# Recognition of a Strand and Helix Surface on a HicB-like Antitoxin

The site considered here posed a mixed chemical problem: a binder had to satisfy exposed backbone groups along a strand, cover the nonpolar side chains beside them and reach a neighbouring helix, all among acidic residues. The target was a HicB-like antitoxin domain-containing protein from Bacillota, and the binder was a 125-residue nanobody. All structures and changes in binding were computed, not measured.

Target sequence: MKKDCYVYPAIFTYEDDGISVEFPDLPGCLTCADTTEEAIKMAKEALGLHLYGIEEENETLPVASNIRDLSLEKNQIPILIDIEF

Starting nanobody: EVQLLESGGGEVQPGGSLRLSCAASGFTLSDYHMSWYRQAPGKQREWVSTIPSKGSTSYAESVKGRFTISRDNAKNTLYLQMSSLRAEDTAVYYCAKTEDDRDTAWSTRTALQYWGQGTLVTVKP

Predicted starting complex, target first:
């Protein structure tokens, strides 16, 4: 089975004290940062940790949502995050 | 030493409300991702909500719109306000602290966390 690359949309929420990141398809995969650039880097790390955990538990990876179908608030930006094993 | 003490659980009728508290000692609560988890009888522990050290709160789909996580930094206490409670919310609720305040990337599946002893919430049928 080929497991080279995985892509999931993340929702970046901008608040006065920082940026938080969550993945709509991956409940409990989270990060936060002070800048968008840092948040992207940390989101990739969080994604890797979460997918590793799903596979260690022998669960099926969820199907990624279409980024265009996400419901977003005004302080939210969707970003596709990729990880390669 | 890190200590987490949950309280506020009890019996409630469907549609009712409860507020859970988690008194923290041995660390500054606002420096960490703080979470609530729950475990129903015969089930695996499941993530409920996280308040990150910075940014916006996050919730499991099953509790969105009904539960609110918050903290009071002066009291070093984490809260979970639960409303519109349902029978499926019956569980022992646990407060959890991430191990490292500097590592902001984490997953509920792999993160090392400190846990409290839990507080029981029973929603009567």
């Amino acid at each position: 089975m080929k497991k080279d690359c995985y892509v999931y949309p993340a929702i970046f929420t901008y608040e006065d004290d920082g940026i938080s990141v969550e993945f709509p398809d991956l409940p409990g995969c989270l990060t936060c940062a002070d800048t968008t650039e840092e948040a992207i880097k940390m989101a990739k790390e969080a994604l890797g940790l979460h997918l590793y955990g799903i596979e260690e538990e022998n669960e099926t990876l969820p199907v990624a949502s279409n980024i265009r179908d996400l419901s977003l608030e005004k302080n939210q930006i969707p970003i596709l995050i990729d990880i390669e094993f | 030493e890190v200590q987490l003490l949950e309280s506020g659980g009890g019996e409630v009728q469907p549609g009712g409300s409860l507020r859970l508290s988690c008194a923290a000692s041995g660390f500054t609560l606002s420096d960490y991702h703080m979470s609530w988890y729950r475990q129903a009888p015969g089930k695996q522990r499941e993530w409920v909500s996280t308040i990150p050290s910075k940014g916006s709160t996050s919730y499991a789909e099953s509790v969105k719109g009904r539960f609110t996580i918050s903290r009071d930094n002066a009291k070093n206490t984490l809260y979970l306000q639960m409303s519109s409670l349902r029978a499926e919310d019956t569980a022992v609720y646990y407060c959890a602290k991430t191990e490292d305040d500097r590592d902001t990337a984490w997953s509920t599946r792999t993160a090392l966390q400190y846990w409290g002893q839990g507080t029981l919430v029973t929603v009567k049928p």

Residues were numbered sequentially along each chain, without an antibody numbering scheme. In the starting model, the binder's CDR3 loop ran along target residues Gly28 to Cys32 and reached the helix, while CDR1 and CDR2 lay against the strands and adjoining loops. Each design was built from, and compared with, the best so far, termed the working design.

## CDR3 along the target strand

Relative to the working design, Thr104Gly was predicted to give an equivalent binder. The threonine had packed against target Cys32 and formed hydrogen bonds to Thr31 and the Cys32 backbone. Glycine retained only the bond from its own backbone to Thr31, which suggested that the side chain contributed little on balance. The swap was not retained.

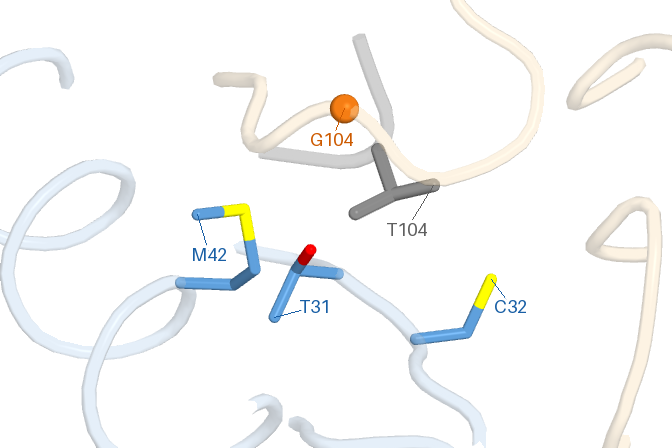
Thr104Gly beside target Thr31, Cys32 and Met42, with the old side chain in gray, the new residue in orange and the target in blue. In every panel, a dashed line is a polar contact in that particular model; the description keeps to bonds found in a majority of the models.

The paired swaps Ala105His and Trp106Phe appeared neutral for predicted binding. Histidine lost alanine's backbone hydrogen bond to target Thr31, but bonded to Glu45 and extended the helix contacts to Leu49. Phenylalanine preserved tryptophan's packing and backbone pairing with target Leu30. Gains and losses may have cancelled, and the starting sequence remained the working design.

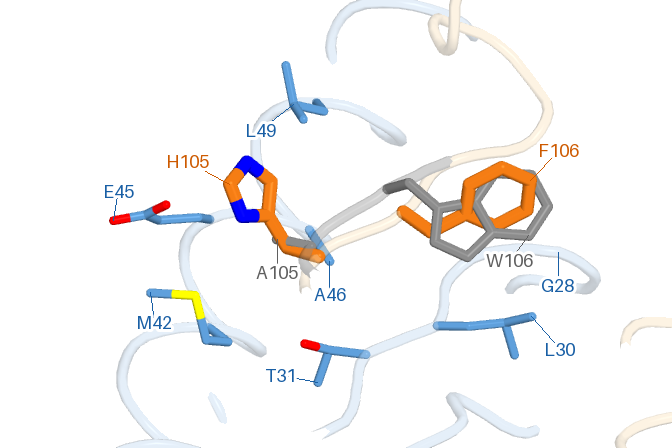
Ala105His and Trp106Phe with target Leu30, Thr31, Glu45 and Leu49.

## CDR1 and CDR2 around target Cys32

Following Ser53Thr, the target was expected to be bound about as well as by the working design. This CDR2 serine only grazed target Cys32, and threonine made similarly marginal contact with Cys32 and Asp17. The added methyl group probably lay too far out to matter, and serine was kept.

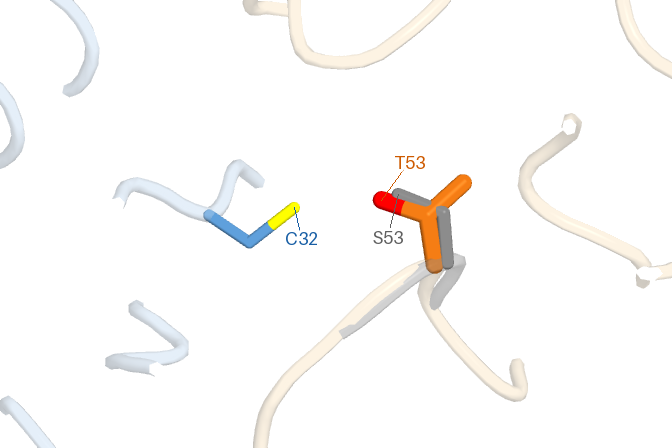
Ser53Thr beside target Cys32.

With His33Tyr, the modelled association improved greatly. The CDR1 histidine had rested against target Cys32, whereas tyrosine formed a hydrogen bond to that residue's backbone. Its longer reach plausibly allowed it to satisfy a main-chain polar group, although several contacts elsewhere also shifted, including new packing of binder Ser58 against target Leu30. This variant became the working design.

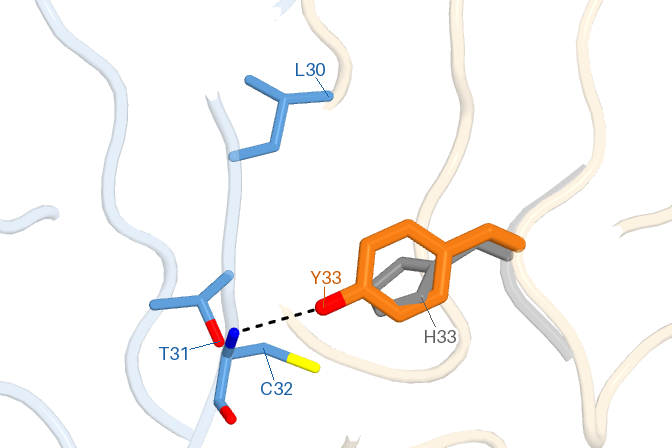
His33Tyr with target Leu30, Thr31 and Cys32.

## The helix face and the neighbouring strands

Relative to the working design, Ser107Tyr made the nanobody a far poorer predicted binder. The CDR3 serine had fitted against target Leu49 and His50, hydrogen bonding to the latter. Tyrosine lay against Leu30 instead, and CDR2 lost backbone hydrogen bonds to target Asp17 and Ser20. The ring was probably too large for the space beside the helix, and the swap was discarded.

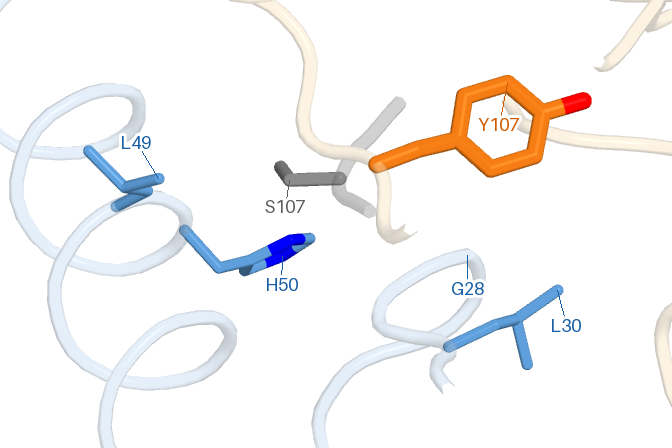
Ser107Tyr with target Gly28, Leu30, Leu49 and His50.

Ser56Glu, in CDR2, appeared to hurt computed binding severely. The backbone hydrogen bond to target Ser20 survived, but serine's bond to Glu15 gave way to a close approach between two carboxylates. Charge repulsion was the likely cost, and serine was retained.

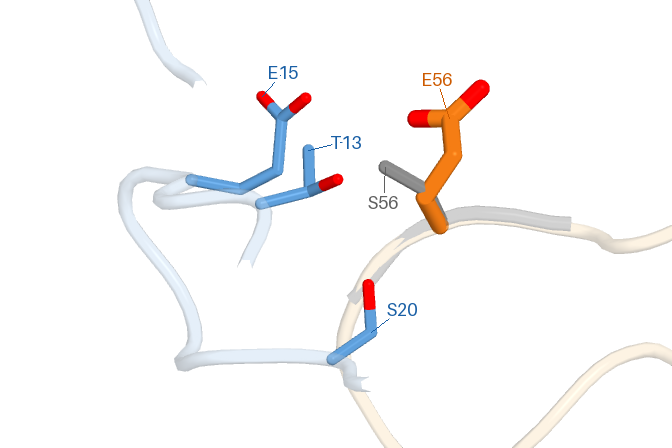
Ser56Glu with target Thr13, Glu15 and Ser20.

Following Trp106Phe and Thr108Ile together, the target was predicted to be bound better than by the working design. Both CDR3 positions kept their backbone pairing and packing, 106 with target Leu30 and 108 with Gly28. The smaller ring gave up a contact with Gly28, while binder Lys54 regained one with target Ala33. These modest differences did not explain the gain, and neither swap could be credited alone. Both were carried forward.

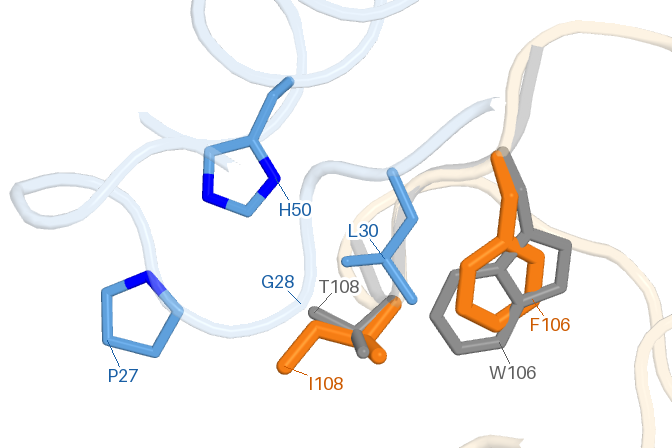
Trp106Phe and Thr108Ile with target Pro27, Gly28, Leu30 and His50.

## The strand face and the acidic margins

With Ser58Tyr, the predicted association deteriorated sharply. Serine had hydrogen bonded to target Glu22 while touching Leu30. Tyrosine spread across Ser20, Val21, Glu22 and Leu30 and bonded to the Val21 backbone, but no longer to Glu22. Covering a carboxylate while removing its polar partner may have outweighed the extra packing, and the swap was rejected.

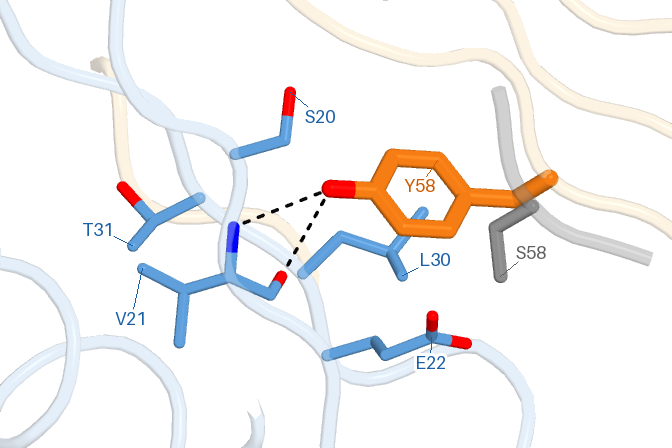
Ser58Tyr with target Ser20, Val21, Glu22 and Leu30.

Relative to the working design, Gly55Arg gave a poorer binder in the calculations. Glycine had made a backbone hydrogen bond to target Asp17. Arginine bonded to the backbones of Asp17 and Ala33 and formed a salt bridge with Asp34, but binder Pro52 and Lys54 both lost packing. The new side chain seemed to gain its contacts at its neighbours' expense, and glycine stayed.

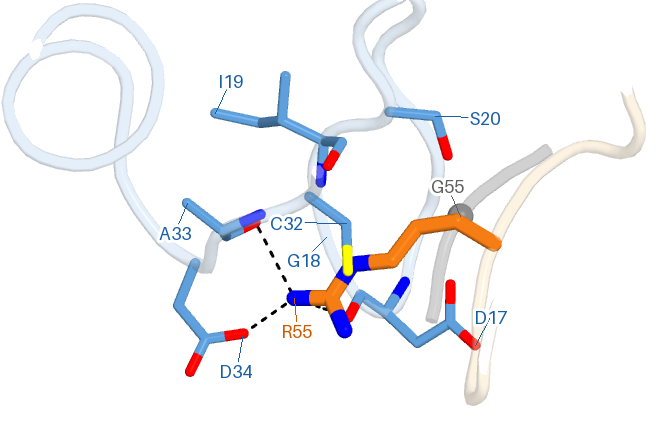
Gly55Arg with target Asp17, Gly18, Cys32, Ala33 and Asp34.

Lys54Leu appeared to weaken predicted binding. Lysine had lain across target Asp17, Gly18 and Cys32 to Asp34, forming a salt bridge with Asp34. Leucine touched only Asp17 and Cys32. The reduced coverage, together with the lost charge pair, probably accounted for the decline in this version of the loop. Lysine was kept.

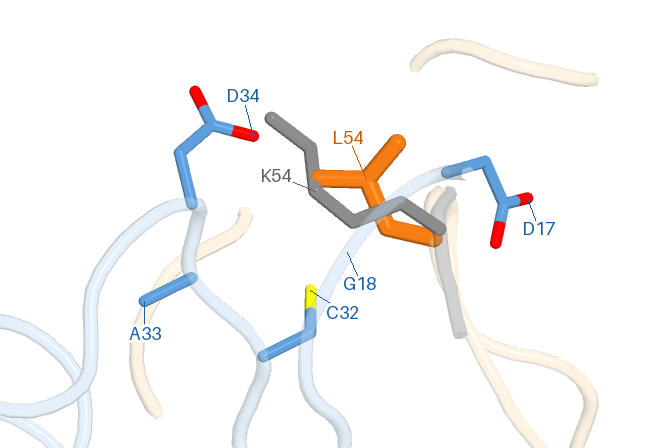
Lys54Leu with target Asp17, Gly18, Cys32, Ala33 and Asp34.

Following Ser56Leu and Arg109Glu, the target was expected to be bound far worse than by the working design. Leucine exchanged serine's hydrogen bond to target Glu15 for packing. In CDR3, arginine had lain along target His50, Gly53 and Ile54 and formed salt bridges with Glu57 and Glu59; glutamate kept only the His50 contact and brought a like charge near Glu59. Charge reversal was a plausible cause, although it was not tested alone. Neither swap was retained.

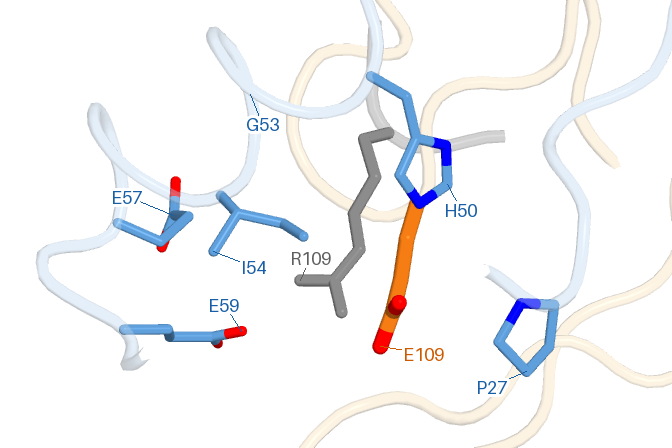
Arg109Glu with target His50, Gly53, Ile54, Glu57 and Glu59.

With Pro52Met, the computed association improved. Proline had touched only target Cys32, whereas methionine also reached Ser20 and Leu30, suggesting that a flexible nonpolar chain covered the strand face more fully. Nearby, binder Ser56 gained a hydrogen bond to target Ser20, and binder Lys54 lost some packing but kept its salt bridge. Met52 entered the working design.

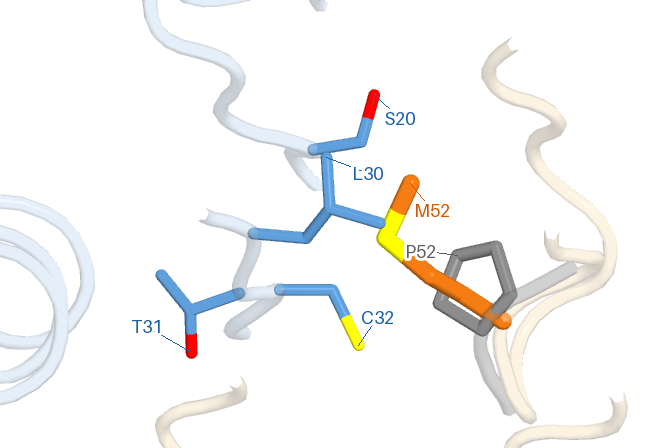
Pro52Met with target Ser20, Leu30, Thr31 and Cys32.

Relative to the working design, Tyr33Thr with Ser56Ile was predicted to make a poorer binder. Tyrosine had packed against target Thr31 and Cys32 and bonded to the Cys32 backbone, while the shorter threonine made no lasting contact. Isoleucine touched target Ser20 but could not supply serine's hydrogen bond. Either loss could have contributed, and both swaps were set aside.

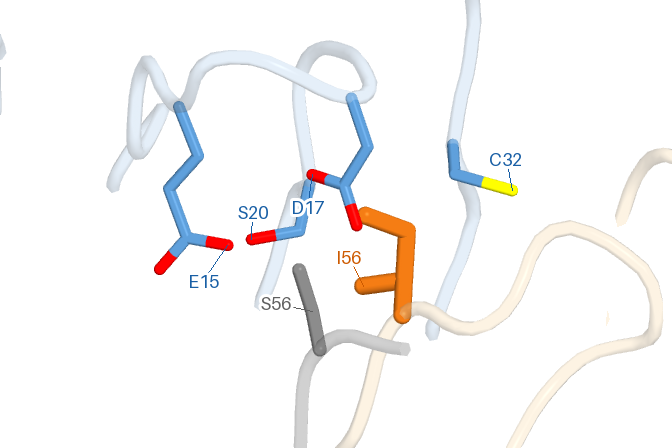
Ser56Ile with target Glu15, Asp17, Ser20 and Cys32.

Ser58Thr appeared to hurt modelled binding. Threonine contacted target Glu22 and Leu30 but, despite its hydroxyl, did not reproduce serine's hydrogen bond to Glu22. Branching may have held that group in an unsuitable orientation, and the working design was unchanged.

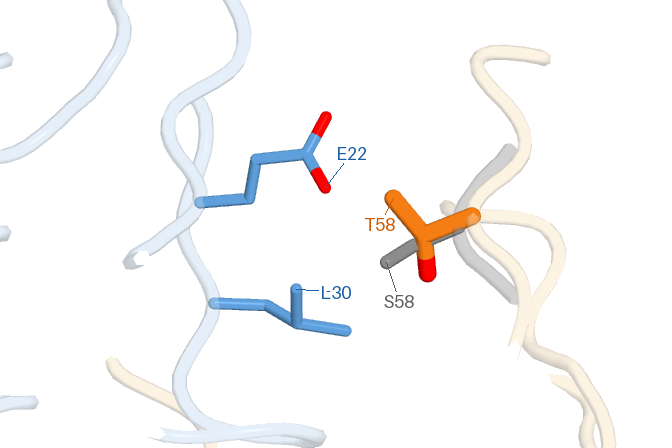
Ser58Thr with target Glu22 and Leu30.

Following Ser58Asp, the target was predicted to be bound less well than by the working design. Aspartate kept the contact with target Leu30 and gained a hydrogen bond to the Gly28 backbone, but placed a negative charge beside Glu22. All the replacements at this position had lost the Glu22 bond, pointing to it as the reason for serine's advantage. Serine again stayed.

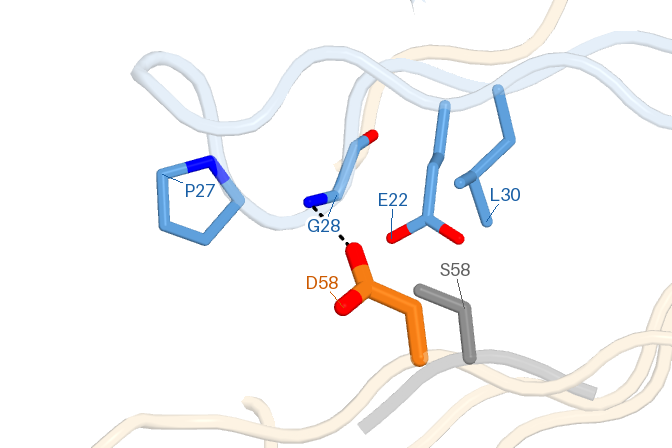
Ser58Asp with target Glu22, Pro27, Gly28 and Leu30.

With Lys54Ile, the modelled association seemed to hold. Isoleucine gave up the salt bridge to target Asp34 and the contact with Ala33, packing against Gly18, Ser20 and Cys32. The charge pair was therefore apparently replaceable by packing. The contrast with leucine could have reflected either side-chain shape or the intervening arrival of binder Met52. Lysine remained in the working design.

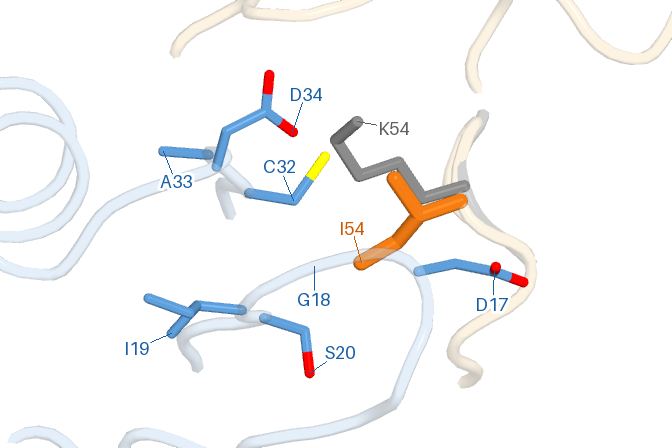
Lys54Ile with target Gly18, Ser20, Cys32, Ala33 and Asp34.

## CDR3 between strand and helix

Relative to the working design, Ile108Met gave an equivalent predicted binder. Methionine preserved the backbone pairing and packing with target Gly28 and also reached His50. That extra contact apparently added little to a position already held through its main chain, and isoleucine was kept.

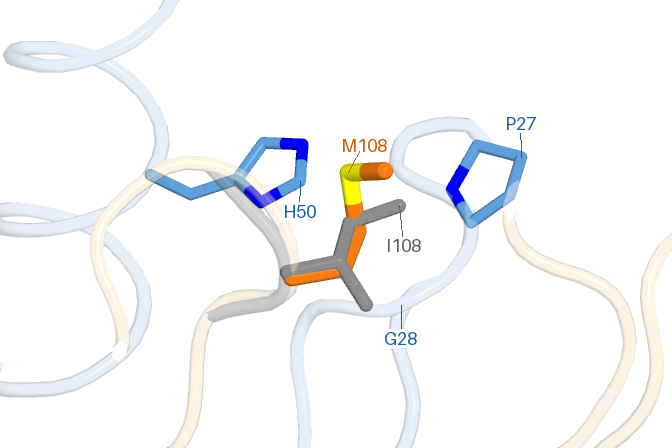
Ile108Met with target Pro27, Gly28 and His50.

Ala105Ser combined with Ser107Arg appeared to impair predicted binding greatly. Position 105 lost its packing against target Glu45 and Ala46, leaving only glancing contacts. Arginine left target Leu49 and His50 for Gly53 and salt bridges with Glu57 and Glu59, while binder Tyr33 lost its bond to the target Cys32 backbone. The pattern suggested a shifted pose for which the new charge pairs did not compensate. Neither swap could be blamed alone, and neither was kept.

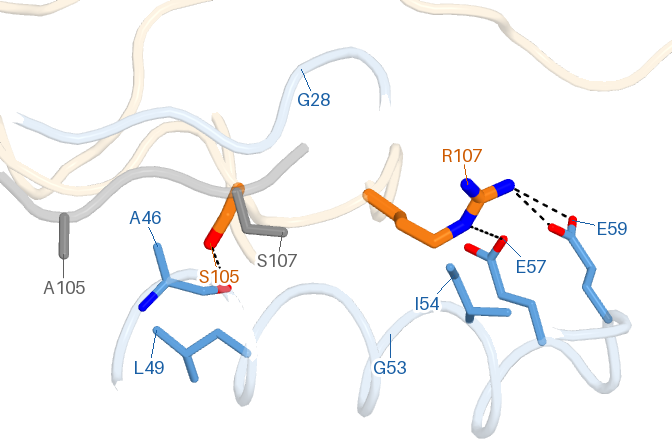
Ala105Ser and Ser107Arg, with the old binder superposed on the new pose, near target Ala46, Leu49, Gly53, Glu57 and Glu59.

## The interface as a whole

The best design overall carried His33Tyr, Pro52Met, Trp106Phe and Thr108Ile. It was predicted to bind far better than the starting nanobody, and its interface was modelled with confidence.

Final nanobody: EVQLLESGGGEVQPGGSLRLSCAASGFTLSDYYMSWYRQAPGKQREWVSTIMSKGSTSYAESVKGRFTISRDNAKNTLYLQMSSLRAEDTAVYYCAKTEDDRDTAFSIRTALQYWGQGTLVTVKP

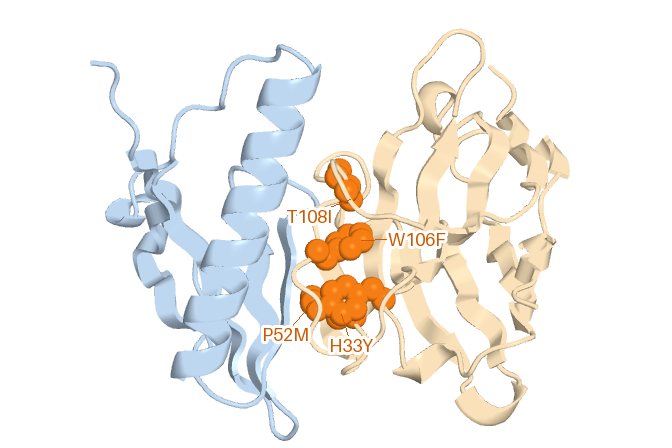
The final complex, with the target in pale blue, the binder in pale orange and side chains differing from the start as orange spheres.

The predictions favored a binder that paired its CDR3 backbone, at positions 104, 106 and 108, with target Thr31, Leu30 and Gly28. These positions tolerated some side-chain variation, with Phe106 and a nonpolar residue at 108 the preferred combination. On the strand face, the models favored tyrosine at 33 to reach the target Cys32 backbone and methionine at 52 to cover Ser20, Leu30 and Cys32, alongside the unvaried contacts of binder Trp47 and Thr50.

Elsewhere, the predictions mostly favored small residues: glycine at 55, and serines at 56, 58 and 107 to hydrogen bond with target Ser20, Glu22 and His50. Alanine sufficed at 105, position 54 accepted lysine or isoleucine, and arginine at 109 complemented target Glu57 and Glu59. They argued against acidic side chains facing the target's glutamates, bulky residues at 55, 58 or 107, and added contacts that came at the price of a serine's hydrogen bond.